Interviewer: Our nanobody covers a mostly helical face of a Planctomycetaceae lipoprotein, where hydrophobic side chains lie among polar and charged ones.

The target is: MARISRPTIVLLCLLMLTGCGYGEVSPQTYELAKAIHNVSSRQQAEKLPQVNELIASSLKEGQISEQEAEWLRTIVAHADEGDWEEAAKQSRRIMEDQVQY

The starting binder, numbered sequentially rather than by an antibody scheme, is: QVQLVESGGGLVQAGDSLRLSCAASGRTFSIYSMGWFRQALGKEREFVAVINWSGTSTYYTDSVKGRFTISRDNAKNTVYLQMNSLKPEDTAVYYCARAEDILQPLPTDESDYAYWGQGTQVTVSS

Folding the sequences together gives this model.
């Protein structure tokens, strides 16, 4: 009975999922991510409604993709729940990940 | 890099109208507030008008309220200043500017703006 070792399966899954970072984004998504990072670093809860409005409008006008909107909204949800550190981290991650494209 | 190019300035008589345009480069125009400033000879540059990213809110300095109208066309990456009932006191170089912070509503301070056009001269003779 041949058993596939757990380390081998985990390594293969990790290699096959190496694209788990953020993908390439539009210039508008980049600017929104930067704005979310600034809001999160300063814990400016009062600005979150305008962030959501900009995301929604950008999606409706075709200037960001559905995938980009989903990424941005997930990050904003962290801020909405008071997890400002995670929101700042993830919004910065979007910007950092653009270097590889 | 963002570039802003004003046009539409000129020499007009008091009481005339003039429309300034500001063409913006780049693909992110539609999320930025845009402002107009002016500088008369020998004076500091002063705020004139601002419009938010969607065009739904505006604000004007007192001396131009009721005479000037700021508007924008996000499909054309353009902001406008319609100037009616011009007075000699409106003589200045007019500058278009783009706000730095996309989440600051209607910024009126010069330091809130990161990108500036080269300006267009408006001269109003009495």
């Amino acid at each position: 009975m041949a058993r596939i070792s757990r380390p081998t399966i985990v390594l293969l899954c990790l290699l096959m999922l190496t694209g788990c970072g953020y993908g390439e984004v539009s210039p508008q998504t980049y600017e929104l991510a930067k704005a979310i990072h600034n809001v999160s670093s300063r814990q400016q809860a009062e600005k979150l409604p305008q962030v959501n409005e900009l995301i929604a409008s950008s999606l409706k006008e075709g200037q960001i993709s559905e995938q980009e909107a989903e990424w941005l909204r997930t990050i904003v949800a962290h801020a909405d729940e008071g997890d400002w550190e995670e929101a700042a981290k993830q919004s910065r991650r979007i910007m950092e990940d653009q270097v590889q494209y | 890099q963002v570039q802003l190019v004003e046009s539409g300035g000129g020499l007009v008589q008091a009481g005339d109208s003039l429309r300034l345009s500001c063409a913006a480069s780049g693909r992110t125009f539609s999320i930025y507030s845009m402002g107009w400033f002016r500088q008369a000879l020998g004076k500091e540059r002063e705020f004139v008008a601002v419009i938010n990213w969607s065009g739904t809110s505006t604000y004007y300095t007192d001396s131009v309220k009721g005479r000037f109208t700021i508007s924008r066309d996000n499909a054309k990456n353009t902001v406008y200043l319609q100037m009616n009932s011009l007075k000699p006191e409106d003589t200045a170089v007019y500058y278009c500017a783009r706000a730095e912070d996309i989440l600051q509503p209607l910024p009126t301070d010069e330091s809130d703006y990161a990108y500036w056009g080269q300006g267009t001269q408006v001269t109003v003779s009495s």

How should I read your answers?

Designer: Every structure and outcome is a computed view of the interface, with nothing measured in a lab. Each design is compared with the baseline, the best so far.

Interviewer: The binder's Ile31, in CDR1, rests against the target's Gln28, Glu31 and Leu54. Is I31L bad news for binding?

Designer: No, it's predicted to be good news, and becomes the baseline. Leu31 keeps Gln28 and Glu31 but leaves Leu54, while the binder's Arg27 gains a backbone hydrogen bond to Gln28. Moving the side chain's branch outward may let the loop settle better.

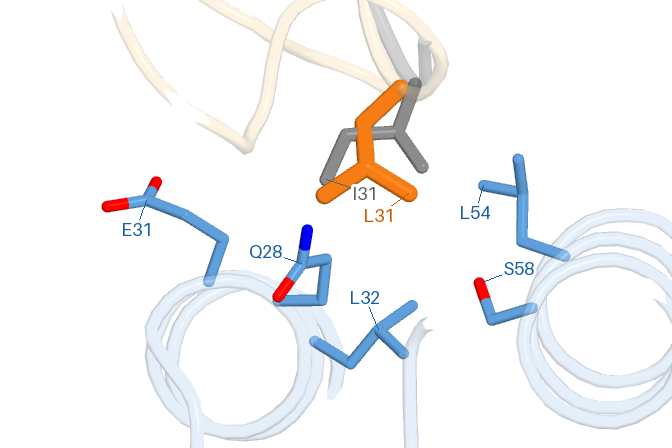
I31L near target Gln28, Glu31 and Leu54, with the old side chain gray, the new one orange and target residues blue. Only one of the repeated predictions is pictured each time, with dashes for its possible hydrogen bonds; some don't hold up in repeat predictions, and the text doesn't count them.

Interviewer: Should I prioritize S30V? This CDR1 serine hydrogen-bonds to the target's Gln63.

Designer: No, predicted binding falls. Valine only grazes Gln63, and lacking a hydroxyl probably costs it the bond.

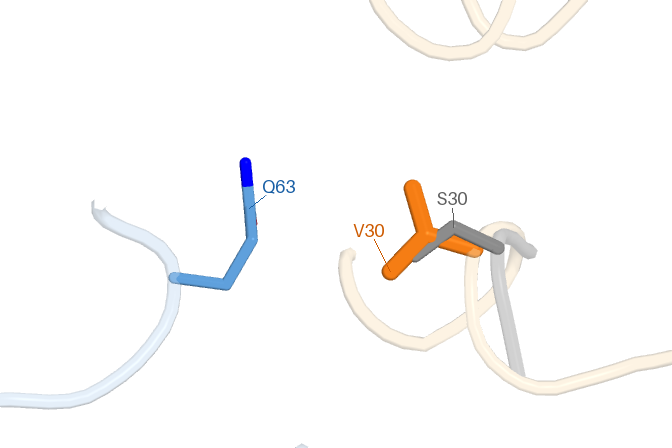
S30V beside target Gln63.

Interviewer: In CDR3, Ile102 packs against the target's Ala35 and Leu54, with a backbone hydrogen bond to Gln50. Does I102G push affinity up or down?

Designer: Down, in the prediction. The binder adopts another pose, with Gly102 brushing the target's Arg42 and Gln44. Glycine removes the hydrophobic side chain and loosens the backbone, and either could unseat the loop.

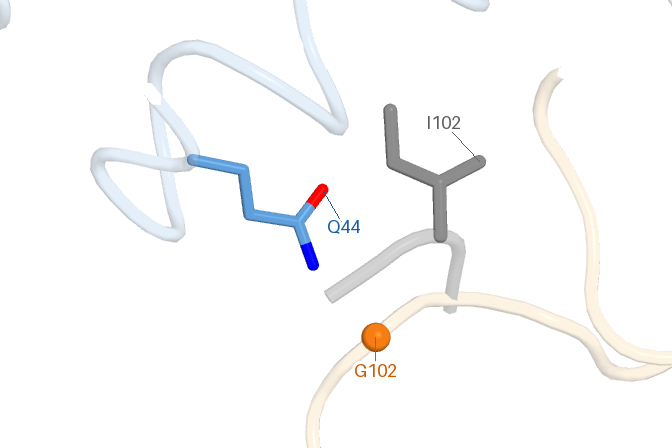
I102G near target Gln44, with the old binder laid onto the new pose.

Interviewer: Is I102Y, putting a ring against Ala35 and Leu54, bad news?

Designer: Yes, predicted binding is far worse. No reliable pose emerges, so I can only infer that tyrosine is too bulky for isoleucine's place.

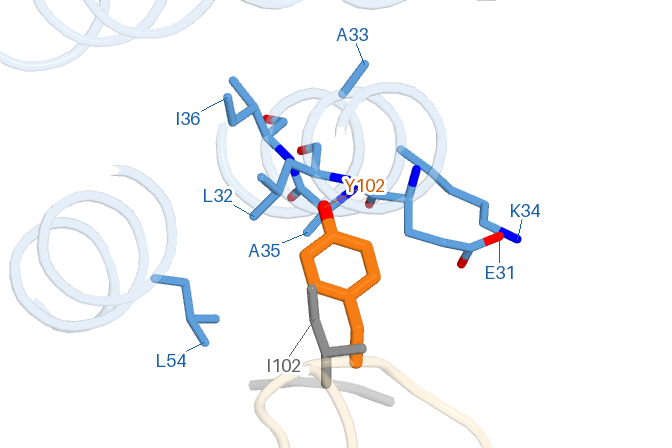
I102Y laid onto the earlier pose, near target Glu31, Ala35 and Leu54.

Interviewer: CDR1's Arg27 lies against the target's Pro27 and bonds through its backbone to Gln28. Does R27Y deserve priority?

Designer: Not particularly. Predicted binding is about the same, so the baseline stands. Tyrosine keeps Pro27 and loses the bond, while the binder's Ser30 bonds to Gln28 and Leu31 reaches the target's Leu32. These changes may cancel out.

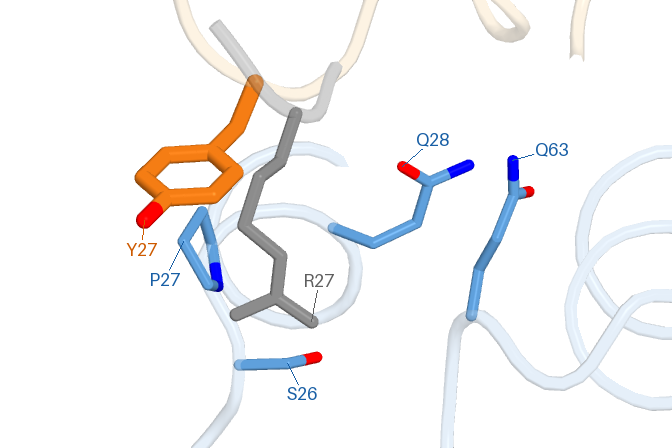
R27Y beside target Pro27 and Gln28.

Interviewer: CDR2's Trp53 covers the target's Glu53, Leu54 and Ser57. Which way does W53L move affinity?

Designer: Sharply down, by prediction, and the binder's placement becomes uncertain. Leucine has neither a flat ring nor a hydrogen-bonding group, and this partly polar patch may need one or both.

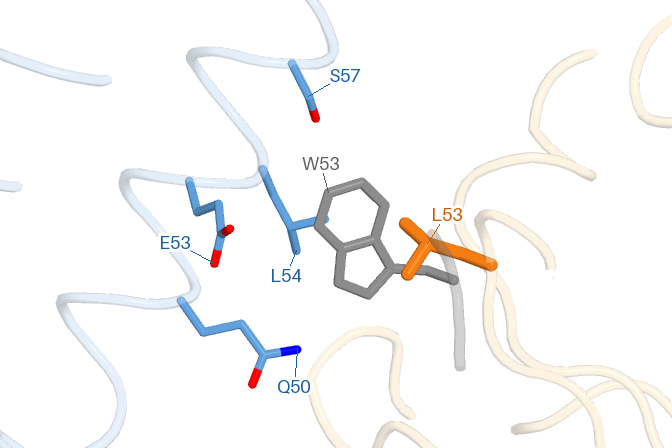
W53L near target Glu53, Leu54 and Ser57.

Interviewer: Leu103, in CDR3, nestles among the target's Ala35, Lys47, Gln50 and Val51. Is L103Q bad news?

Designer: Yes, very bad for predicted binding, with no dependable pose. Ala35, Val51 and the carbon stretches of Lys47 and Gln50 offer a greasy surface, probably a poor home for an amide.

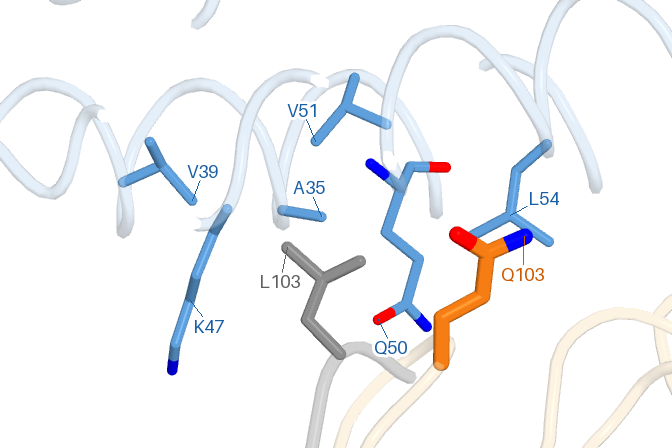
L103Q laid onto the earlier pose, among target Ala35, Lys47, Gln50 and Val51.

Interviewer: Should I prioritize L103I, offering those same residues an isomer of leucine?

Designer: No, predicted binding drops steeply, and again no pose is convincing. Hydrophobicity alone seems insufficient. Isoleucine branches closer to the backbone, which may spoil the fit.

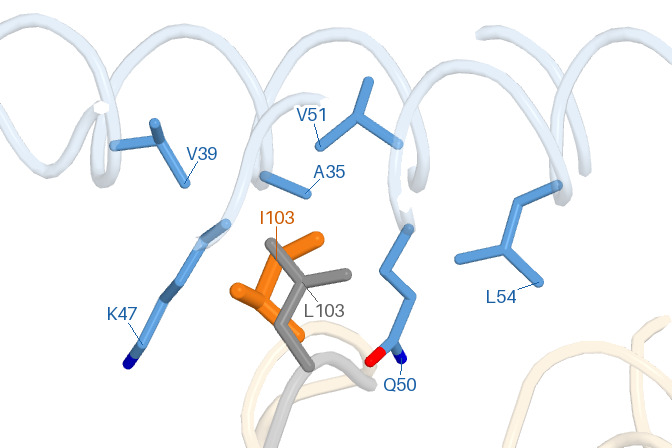
L103I among target Ala35, Lys47, Gln50 and Val51.

Interviewer: Does L103S, in that same spot, raise or lower affinity?

Designer: It lowers predicted affinity greatly, leaving the pose unresolved. Small, polar serine presumably leaves leucine's space unfilled.

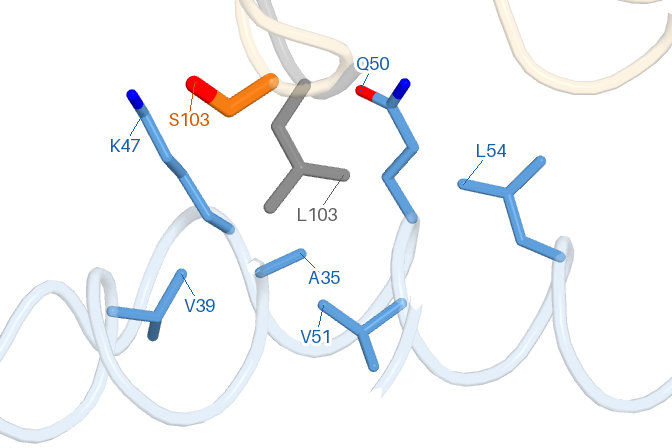
L103S laid onto the earlier pose, near target Ala35, Val39 and Val51.

Interviewer: Back to the binder's Ile102, against Ala35 and Leu54. Is I102D bad news?

Designer: Yes, binding is predicted to weaken. Aspartate forms a salt bridge with the target's Lys47, but in a different pose. That charge pair apparently cannot replace the hydrophobic packing.

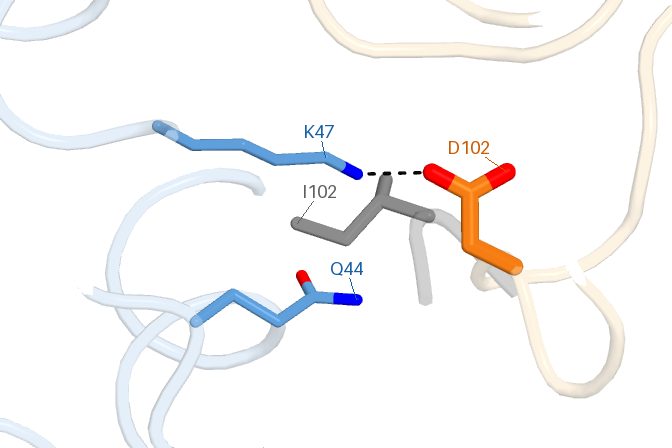
I102D near target Gln44 and Lys47, with the old binder laid onto the new pose.

Interviewer: Is L103N worth prioritizing, where the binder's leucine meets Ala35 and Val51?

Designer: No, expected binding is much poorer, without a credible pose. Asparagine branches like leucine but is polar, suggesting that shape alone is insufficient too.

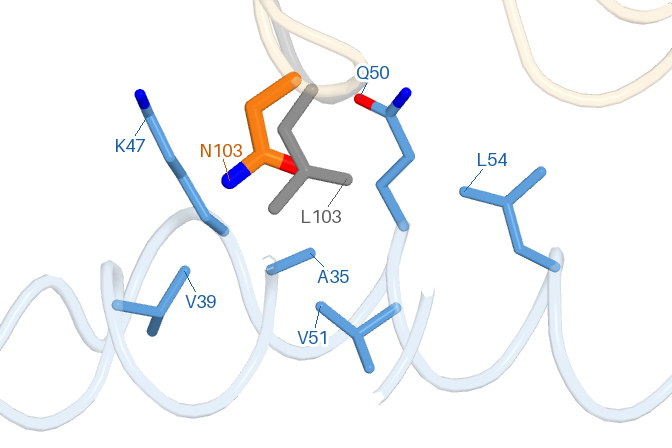
L103N laid onto the earlier pose, among target Ala35, Lys47, Gln50 and Val51.

Interviewer: CDR1's Thr28 touches the target's Pro27, Gln28 and Glu31. Up or down with T28D?

Designer: Predicted affinity goes far down, and the binder finds no settled position. Aspartate would lose threonine's methyl group and put negative charge near Glu31, a plausible source of repulsion.

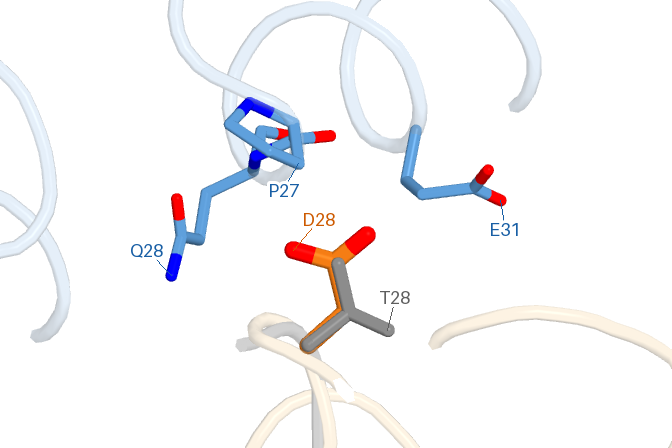
T28D laid onto the earlier pose, beside target Pro27, Gln28 and Glu31.

Interviewer: Ser54, in CDR2, has no steady contact with the target. Is S54N bad news?

Designer: No, predicted binding improves, so it joins I31L in the baseline. Asn54 makes only glancing contact with the target's Glu53, too little to explain the gain.

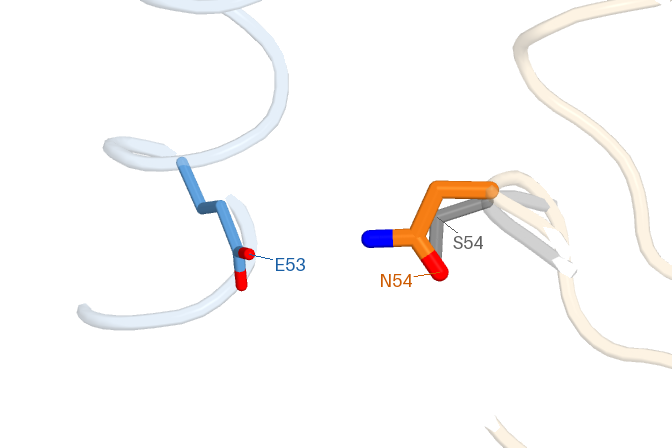
S54N beside target Glu53.

Interviewer: Should I prioritize L103Y, putting a ring among Ala35, Lys47, Gln50 and Val51?

Designer: No, predicted binding falls a long way, and no pose is trustworthy. Tyrosine is probably too large for a space that leucine fits closely.

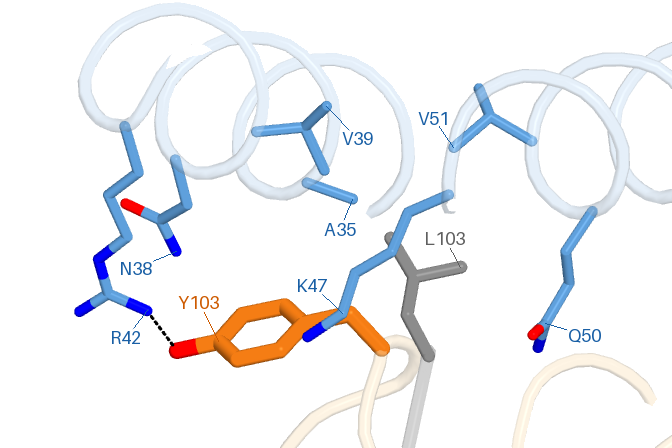
L103Y among target Ala35, Val39, Lys47 and Val51.

Interviewer: The binder still has Arg27, touching Pro27 and bonded to Gln28. Does R27T push affinity up or down?

Designer: Neither direction, the prediction suggests, so arginine stays. Threonine just skims Pro27 and loses the bond. With tyrosine also tolerated, this side chain seems to matter little.

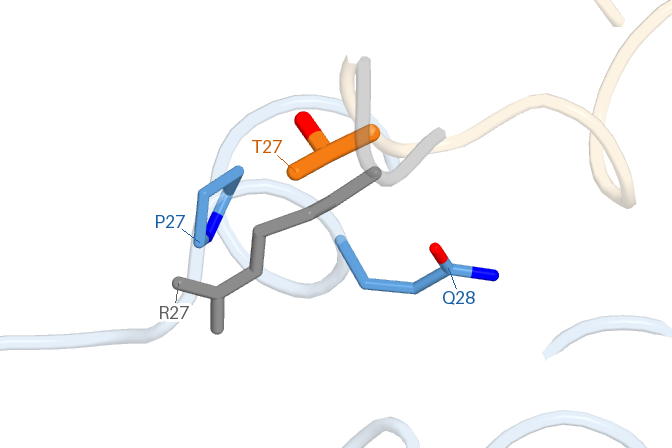
R27T beside target Pro27 and Gln28.

Interviewer: Is W53H bad news, replacing the tryptophan that covers the target's Glu53, Leu54 and Ser57?

Designer: No, it's good news for predicted binding and is kept. Histidine still packs against Glu53 and Leu54, and adds hydrogen bonds to Glu53 and Ser57. Elsewhere, the binder's framework Asn74 bonds to Glu61 and its CDR3 Asp101 forms a salt bridge with Lys47, though Ser30 loses its bond to Gln63. A compact polar ring may supply both the flat surface and the bonding that leucine lacks, while letting the binder sit closer.

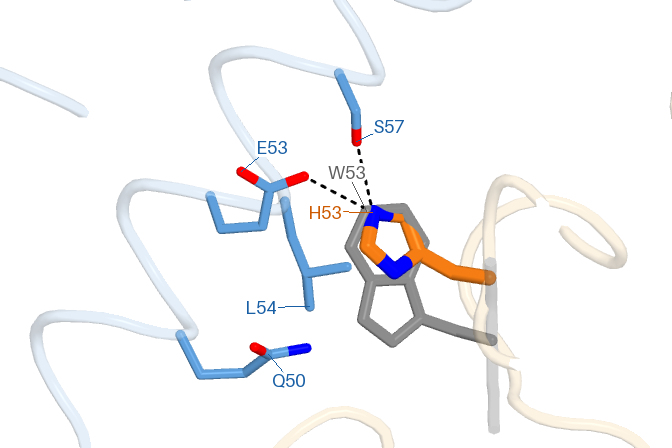
W53H near target Glu53, Leu54 and Ser57.

Interviewer: Which design is best overall?

Designer: I31L+S54N+W53H, predicted to be far better than the start, with a confidently modelled interface.

Its sequence is: QVQLVESGGGLVQAGDSLRLSCAASGRTFSLYSMGWFRQALGKEREFVAVINHNGTSTYYTDSVKGRFTISRDNAKNTVYLQMNSLKPEDTAVYYCARAEDILQPLPTDESDYAYWGQGTQVTVSS

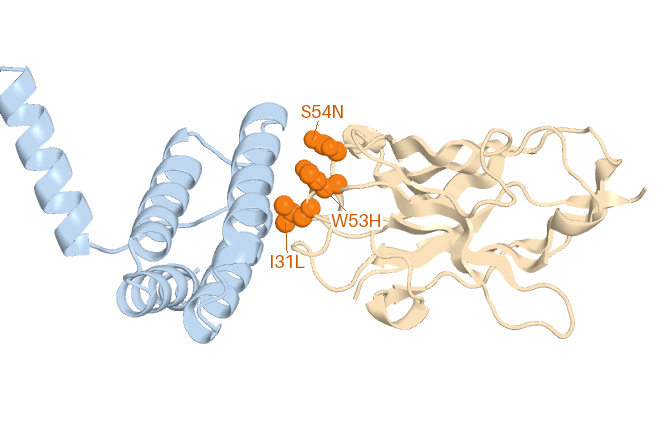
The final complex, with the target pale blue, the binder pale orange and side chains that differ from the start as orange spheres.

Interviewer: What does this target want from a binder?

Designer: The predictions favor a closely fitted hydrophobic pair in CDR3: Ile102 against the target's Ala35 and Leu54, and Leu103 against Ala35 and Val51. Avoid smaller, polar or aromatic replacements at either position, and even isoleucine at 103.

In CDR2, they favor a ring at 53, with histidine's hydrogen bonds to the target's Glu53 and Ser57 preferred to tryptophan's bulk, and leucine to be avoided. Asparagine is preferred to serine at 54, for unclear reasons.

In CDR1, they favor leucine at 31, serine over valine at 30, and threonine over aspartate at 28, near the target's Glu31. The binder's Tyr32 hydrogen-bonds to that glutamate, though its importance is untested. Position 27 appears to offer the most freedom.